# Design review: a minibinder against an MIP18 family-like protein

The target is a bacterial MIP18 family-like domain-containing protein.

Target sequence: MSEEASVTNRPVWKAESQDQAKADAVRDGLREIMDPEIGLSIIELGLVRDLEFQPDKTWLQMIMTTPFCPYGPALLEMTRRKAEEVSGAPTTIEMGMDMWDPSMMEEGAGAEWGLF

Starting binder: GDGDFDQDFFSRYFYYARNIPRFRPLIPSFRRFERIARRIYIREFRRGLRAAGGDADDAAVRRRIIRRARRKARLFFITKANRVIKPVLNQ

Structure prediction before any mutation:
Amino acid sequence: MSEEASVTNRPVWKAESQDQAKADAVRDGLREIMDPEIGLSIIELGLVRDLEFQPDKTWLQMIMTTPFCPYGPALLEMTRRKAEEVSGAPTTIEMGMDMWDPSMMEEGAGAEWGLF
Amino acid sequence: GDGDFDQDFFSRYFYYARNIPRFRPLIPSFRRFERIARRIYIREFRRGLRAAGGDADDAAVRRRIIRRARRKARLFFITKANRVIKPVLNQ
Repeated sequence: MSEEASVTNRPVWKAESQDQAKADAVRDGLREIMDPEIGLSIIELGLVRDLEFQPDKTWLQMIMTTPFCPYGPALLEMTRRKAEEVSGAPTTIEMGMDMWDPSMMEEGAGAEWGLF
Repeated sequence: GDGDFDQDFFSRYFYYARNIPRFRPLIPSFRRFERIARRIYIREFRRGLRAAGGDADDAAVRRRIIRRARRKARLFFITKANRVIKPVLNQ
């Protein structure tokens, strides 16, 4: 049994090859933002699909767990603000086209729930 | 368990399915997934009580057990719902 990396299922962001330390800081900050229906962070759920540091802004791609989420606008704004705060640059969010699935969750995030 | 489990959460799916014609055929699937999700909640709540033993008398412990069981049931429902919604969106 490998004792390596518990996050093999997490999205791999463009930002990770640009500035790993800054990408990790953004990930840590965004981990505080909770999906109000599931009660897991948007990072644990794998909702932040990509992050990119551009010359004068940060670009972020995000999805929701369901197309029927009434909390979408609030969750997007909370995510935008936190990413801007941590990255030090204005942030824009683009909605991804993928339908959320449990395979997108961080390794270990779903383990205590028995669904996966 | 809790007999009033989560009706507002499930009712939202039925509201959208009734009001968006291409999702209306999914209503029977959502009903089936809801029934299973409610059974998952009860199972997980009972499992949490057994694991807590005497600690289950503590209100904070019981609230944590309820939150975890609800989360598992919701994750099941969302997963199944998404899998039937996805083909309809791709048409």

All structures and binding changes here are computed predictions, not laboratory measurements.

## 1. R74K

In helix 3 of the binder, R74 rests against target E37 and hydrogen-bonds to its backbone. Lysine here is expected to enhance affinity over the starting design, and the variant becomes the running best.

K74 keeps the hydrogen bond but gives up the packing. Elsewhere, binder A17 and I20 reach target F68 as binder I85 leaves it, and binder Y13 trades its hydrogen bond to target T66 for packing. The contacts do not single out a cause for the gain.

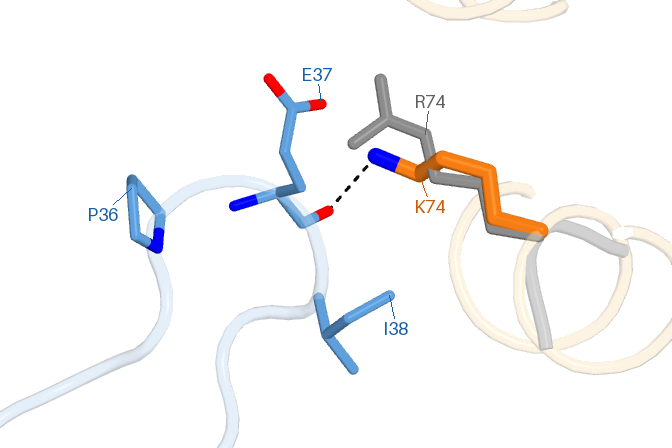
R74K beside target P36, E37 and I38, with the old side chain gray, the new one orange and target residues blue. Throughout, dashed lines are the polar contacts of just the one model drawn; the text goes by what most predictions agree on, which may be fewer bonds.

## 2. F9E

Glutamate replaces binder F9, whose ring extends from helix 1 to lie against target E37. Predicted affinity is far lower than for the running best.

E9 finds no lasting contact with the target. Losing the ring probably matters, and placing one carboxylate near another may add repulsion.

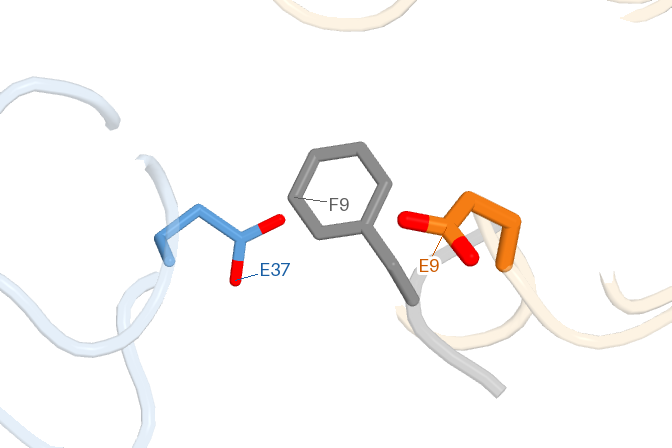
F9E shown with target E37.

## 3. R12Y

Binder R12, also in helix 1, forms a salt bridge with target E37. Its mutation to tyrosine is predicted to destabilize the complex severely.

Y12 lies against target P70 instead. Aromatic rings often pair well with proline, but this contact apparently cannot make up for the lost charge pair.

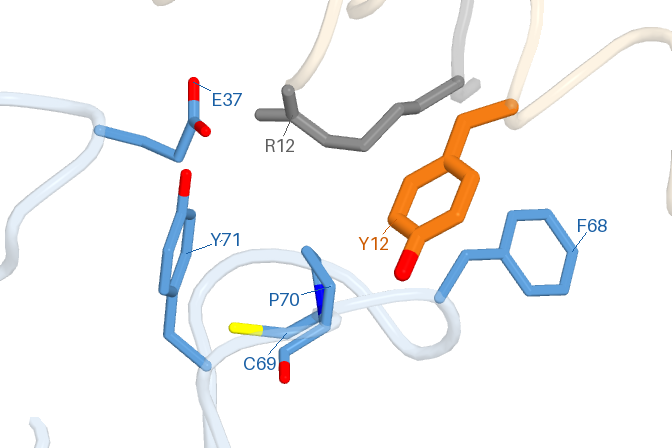
R12Y among target E37, F68, C69, P70 and Y71.

## 4. K86R

Late in helix 3, binder K86 leans on target M99. Exchanging it for arginine brings a predicted loss, so lysine stays.

R86 only grazes M99. Since the charge is unchanged, the likely issue is shape: lysine's flexible carbon chain may fit against methionine better than a side chain ending in a broad guanidinium group.

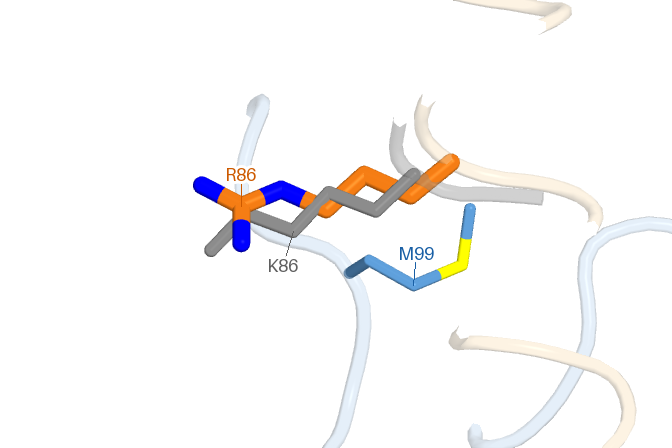
K86R next to target M99.

## 5. N82H

Binder N82 in helix 3 hydrogen-bonds to the backbone of target T65 and W100 and also touches target M99. With histidine in its place, predicted affinity is far lower.

The variant cannot be placed reliably on the target, so its contacts are unknown. Asparagine's compact amide can donate and accept hydrogen bonds together, and a bulkier ring probably cannot meet both backbone partners in the same geometry.

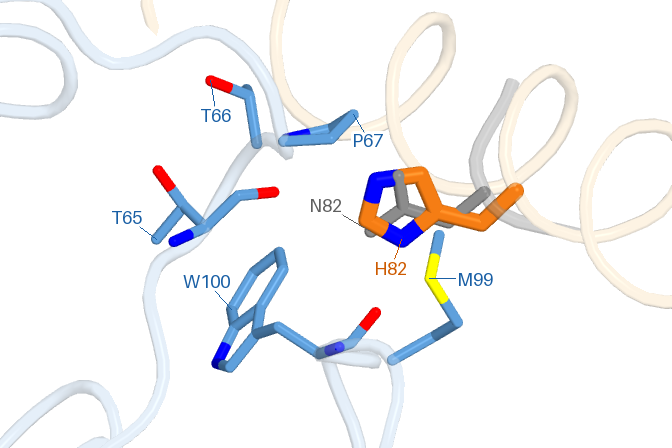
N82H with target T65, T66, P67, M99 and W100.

## 6. K74F

This mutation puts phenylalanine at binder K74, which hydrogen-bonds to the backbone of target E37. Predicted affinity is about the same, and the running best keeps lysine.

F74 rests against E37, perhaps offsetting the lost bond. Binder Y13 returns to hydrogen-bonding with target T66, while binder A17 and I20 leave target F68. This rearrangement also accompanies F9E, R12Y and K86R, but its appearance in a neutral variant suggests that it does not by itself explain their losses.

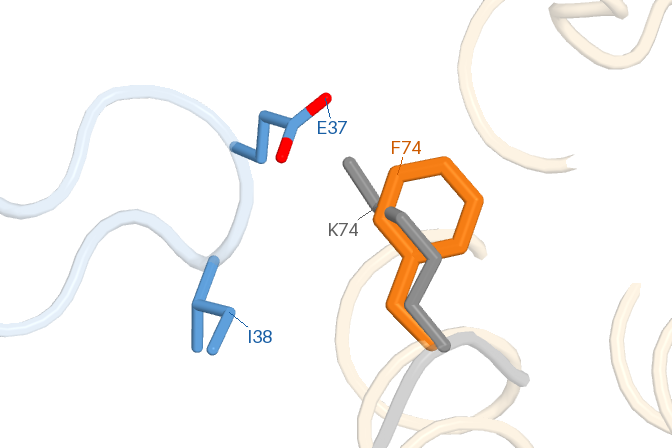
K74F beside target E37 and I38.

## 7. R12M

Methionine, long but uncharged, replaces the binder arginine that pairs with target E37. The change is expected to reduce affinity and is not kept.

M12 contacts target F68 and P70, but the salt bridge is gone and binder F9 also loses E37. The setback is smaller than with tyrosine, possibly because a flexible chain settles more easily on this nonpolar patch. Both results suggest that the positive charge matters.

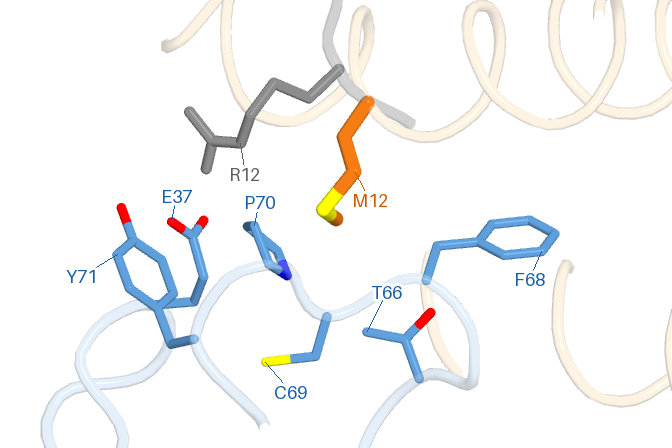
R12M among target E37, T66, F68, C69, P70 and Y71.

## 8. L75P

Binder L75 sits within helix 3, against the hydrophobic cluster of target I38, W100 and W113. Proline at this position gives a large predicted loss.

No dependable binding arrangement emerges. Proline lacks the backbone NH that a helix needs and has less reach than leucine, so it probably disturbs both the helix and the hydrophobic fit. This variant cannot separate the two effects.

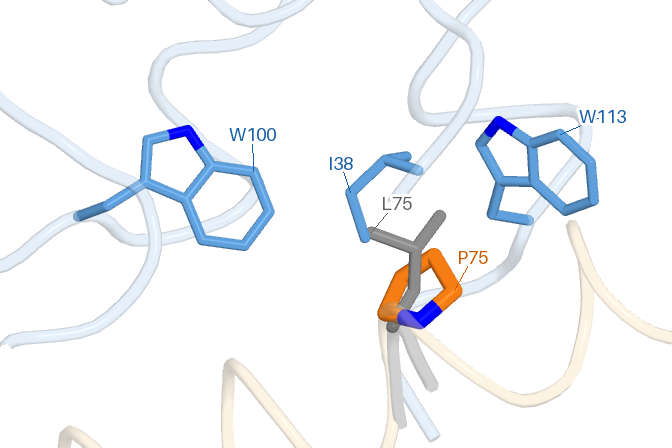
L75P laid onto the earlier design's pose, with target I38, W100 and W113.

## 9. F23V

From helix 2, binder F23 touches the ring of target F68. Shrinking it to valine leaves predicted affinity essentially unchanged, and F23 is retained.

V23 still reaches F68, and binder I85 gains a contact with the same ring. A smaller hydrophobic side chain seems sufficient here, with no evident need for an aromatic pair.

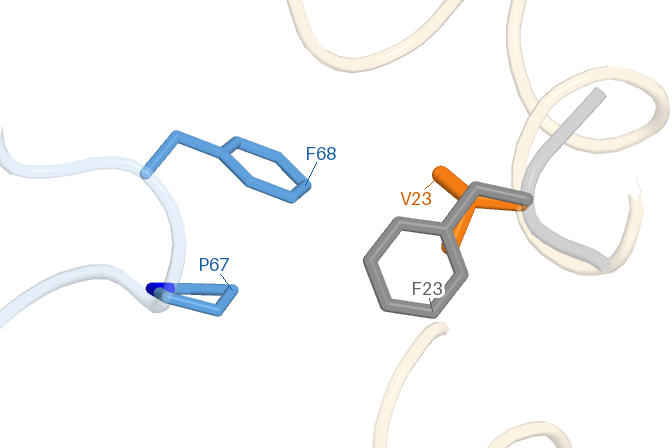
F23V near target P67 and F68.

## 10. F9S

Small, polar serine takes the place of the binder ring that lies against target E37. The mutation is expected to reduce affinity sharply.

S9 makes only marginal contact with E37. Because serine is neutral, charge repulsion cannot explain both this result and F9E. The missing bulk of phenylalanine is the more likely common cause.

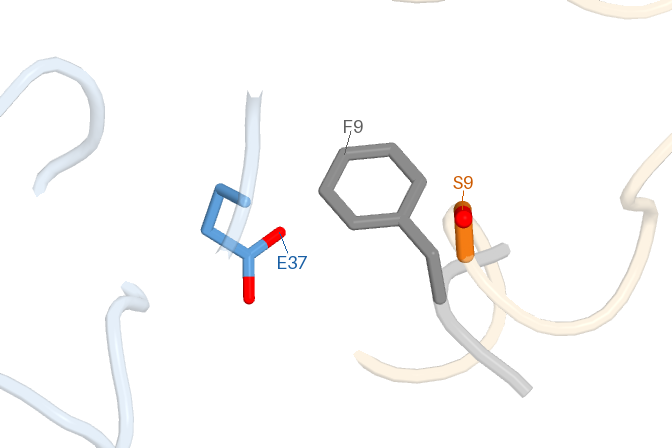
F9S shown with target E37.

## 11. F23I

The binder's helix 2 contact with target F68 now changes from phenylalanine to isoleucine. There is no clear predicted gain or loss, and the running best stands.

I23 scarcely reaches F68, and binder K86 loses its contact with target M99. Together with valine, this suggests that position 23 contributes little. It also cautions against blaming the K86R result entirely on a weaker M99 contact.

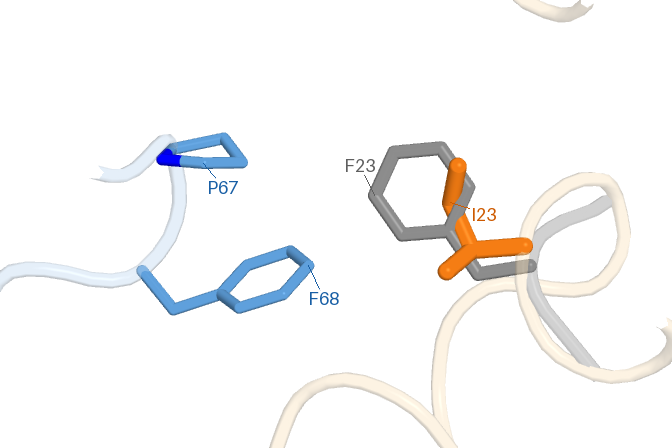
F23I near target P67 and F68.

## 12. F9H

Histidine puts a smaller, polar ring where binder F9 meets target E37. The complex is predicted to be strongly destabilized.

H9 hydrogen-bonds to E37, but such a bond has to compete with water and may yield little. With glutamate, serine and histidine all faring badly, the position appears to need phenylalanine's broad nonpolar surface, whether for the interface or for seating helix 1.

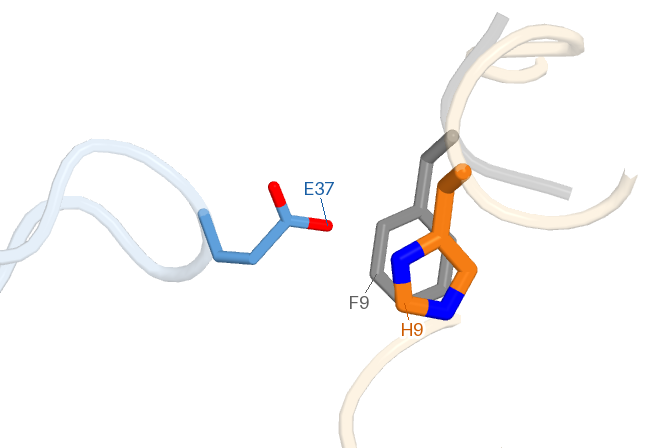
F9H shown with target E37.

## 13. I78T

Binder I78 in helix 3 fits against target T65, T66 and W100. Predicted affinity is much lower when it becomes threonine.

T78 still touches T65 and W100 but loses T66. Threonine keeps the branched shape while being shorter and carrying a hydroxyl, so it probably underfills the site and brings a polar group where a nonpolar one fits better.

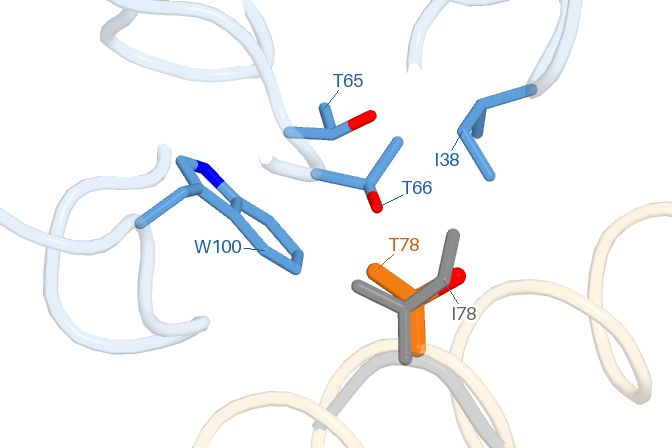
I78T among target I38, T65, T66 and W100.

## 14. T79S

The next binder residue, T79, contacts target P102, and mutation to serine removes its methyl group. Predicted affinity holds about level, so threonine stays.

S79 maintains the P102 contact, although the binder shifts on the target and binder R68 loses its salt bridge with target E112. Neither the methyl group nor that charge pair appears essential.

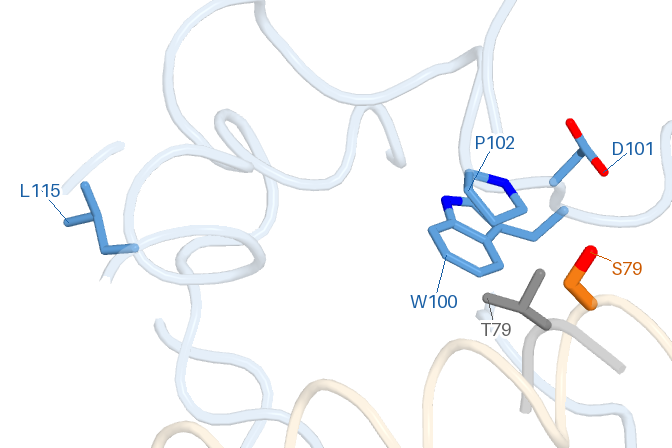
T79S with target W100, D101, P102 and L115.

## 15. F76R

In the running best, binder F76 in helix 3 lies against F116, the target's last residue. Arginine here is predicted to stabilize the complex, making R74K/F76R the running best.

R76 itself only brushes target L115, but its neighbor, binder L75, gains packing against that residue. Removing the ring may let the target's tail settle closer to L75, and a positive charge may suit this acidic target. Both explanations are tentative, since R76 forms no salt bridge and the same L75 contact appears in F9S without rescuing it.

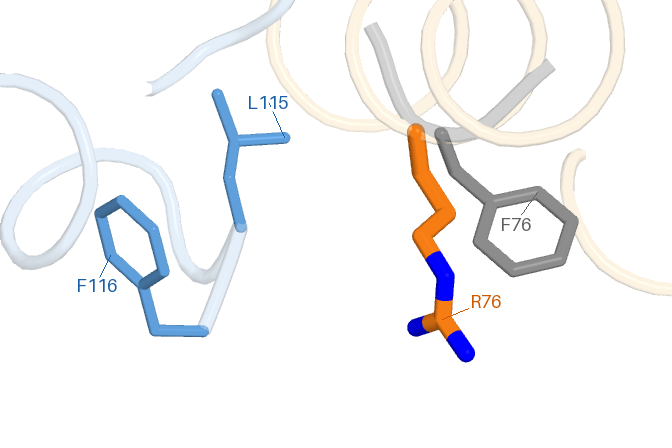
F76R beside target L115 and F116.

## 16. D55A

Binder D55 lies in a loop and has no persistent contact with the target. Replacing it with alanine produces a predicted loss relative to R74K/F76R.

A55 lightly touches target F116. Farther away, binder D6 comes close to the like-charged target E37, and binder A17 and I20 leave target F68. Local contacts do not explain the result, though the aspartate may support the loop's shape and thereby the placement of the helices.

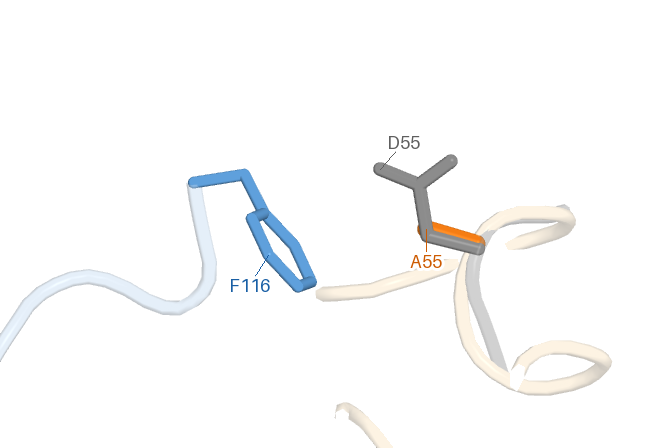
D55A near target F116, with the old binder laid onto the new pose.

## 17. A81Q

Glutamine lengthens binder A81, a helix 3 residue with no consistent target partner. This is expected to reduce affinity greatly.

Q81 gains a hydrogen bond to target T66, while binder L75 loses target W100 and binder A17 and I20 lose target F68. The longer side chain probably acts as a wedge, forming one polar contact at the expense of the surrounding fit.

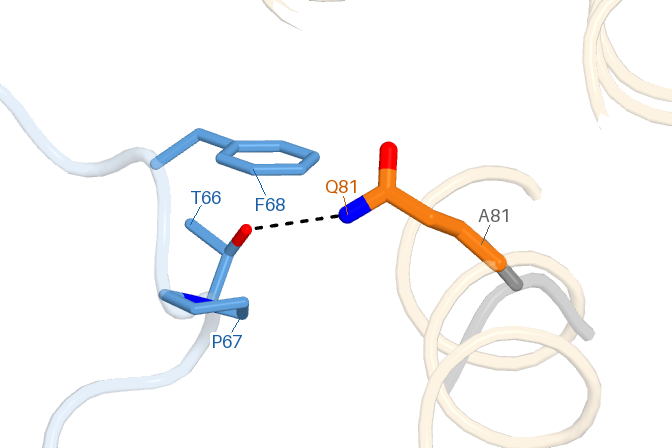
A81Q with target T66, P67 and F68.

## 18. R12Y

Tyrosine again replaces binder R12, the salt-bridge partner of target E37, this time in the R74K/F76R background. Predicted affinity is far lower than for the running best.

As before, Y12 rests on target P70 and the salt bridge disappears. Binder F30 gains target F68 as binder A17 and I20 lose it, and binder D6 approaches target E37. Seeing the loss in both backgrounds strengthens the inference that E37 needs a positive partner at position 12.

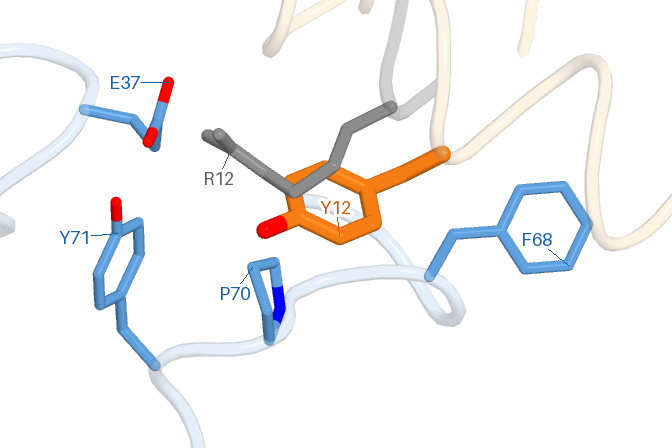
R12Y among target E37, F68, P70 and Y71.

## The final design and what the target favors

The best design overall is R74K/F76R. Its predicted affinity is far higher than that of the starting design, and its interface is modelled with confidence.

Final binder: GDGDFDQDFFSRYFYYARNIPRFRPLIPSFRRFERIARRIYIREFRRGLRAAGGDADDAAVRRRIIRRARRKAKLRFITKANRVIKPVLNQ

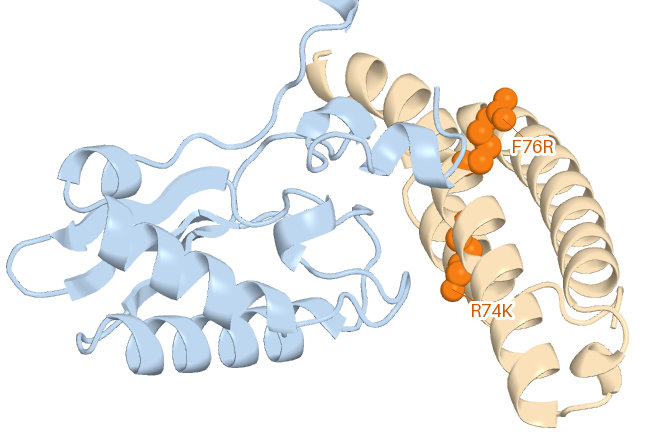
The whole final complex, with the target pale blue, the binder pale orange and the side chains that differ from the start as orange spheres.

Around target E37, the predictions favor a large nonpolar ring at binder position 9 and a salt-bridging arginine at 12. Polar replacements for F9 and uncharged replacements for R12 all lower predicted affinity, even when they make new contacts. At binder position 74, lysine is preferred to arginine, and phenylalanine does about as well as lysine.

Along helix 3, the predictions favor an unbroken helix with closely fitting side chains. Binder L75 meets target I38, W100, W113 and L115, while binder I78 supplies nonpolar bulk against target T65, T66 and W100. The small amide of binder N82 links the backbones of target T65 and W100. Binder position 81 is best left small, and lysine is preferred to arginine at 86, beside target M99.

Target F68 is surrounded by binder Y13, Y16, A17, I20 and F23. Of these, only position 23 is varied, and it accepts smaller hydrophobic residues. Binder position 79 likewise tolerates serine, and 76, facing the target's tail, does better with arginine than with phenylalanine.

The predictions argue against proline within helix 3, extra bulk at binder positions 81 and 82, a shorter polar residue at 78, and trading nonpolar fit for a lone hydrogen bond at 9 or 81. They also favor keeping binder D55, a reminder that a residue with no target contact is not necessarily free to change.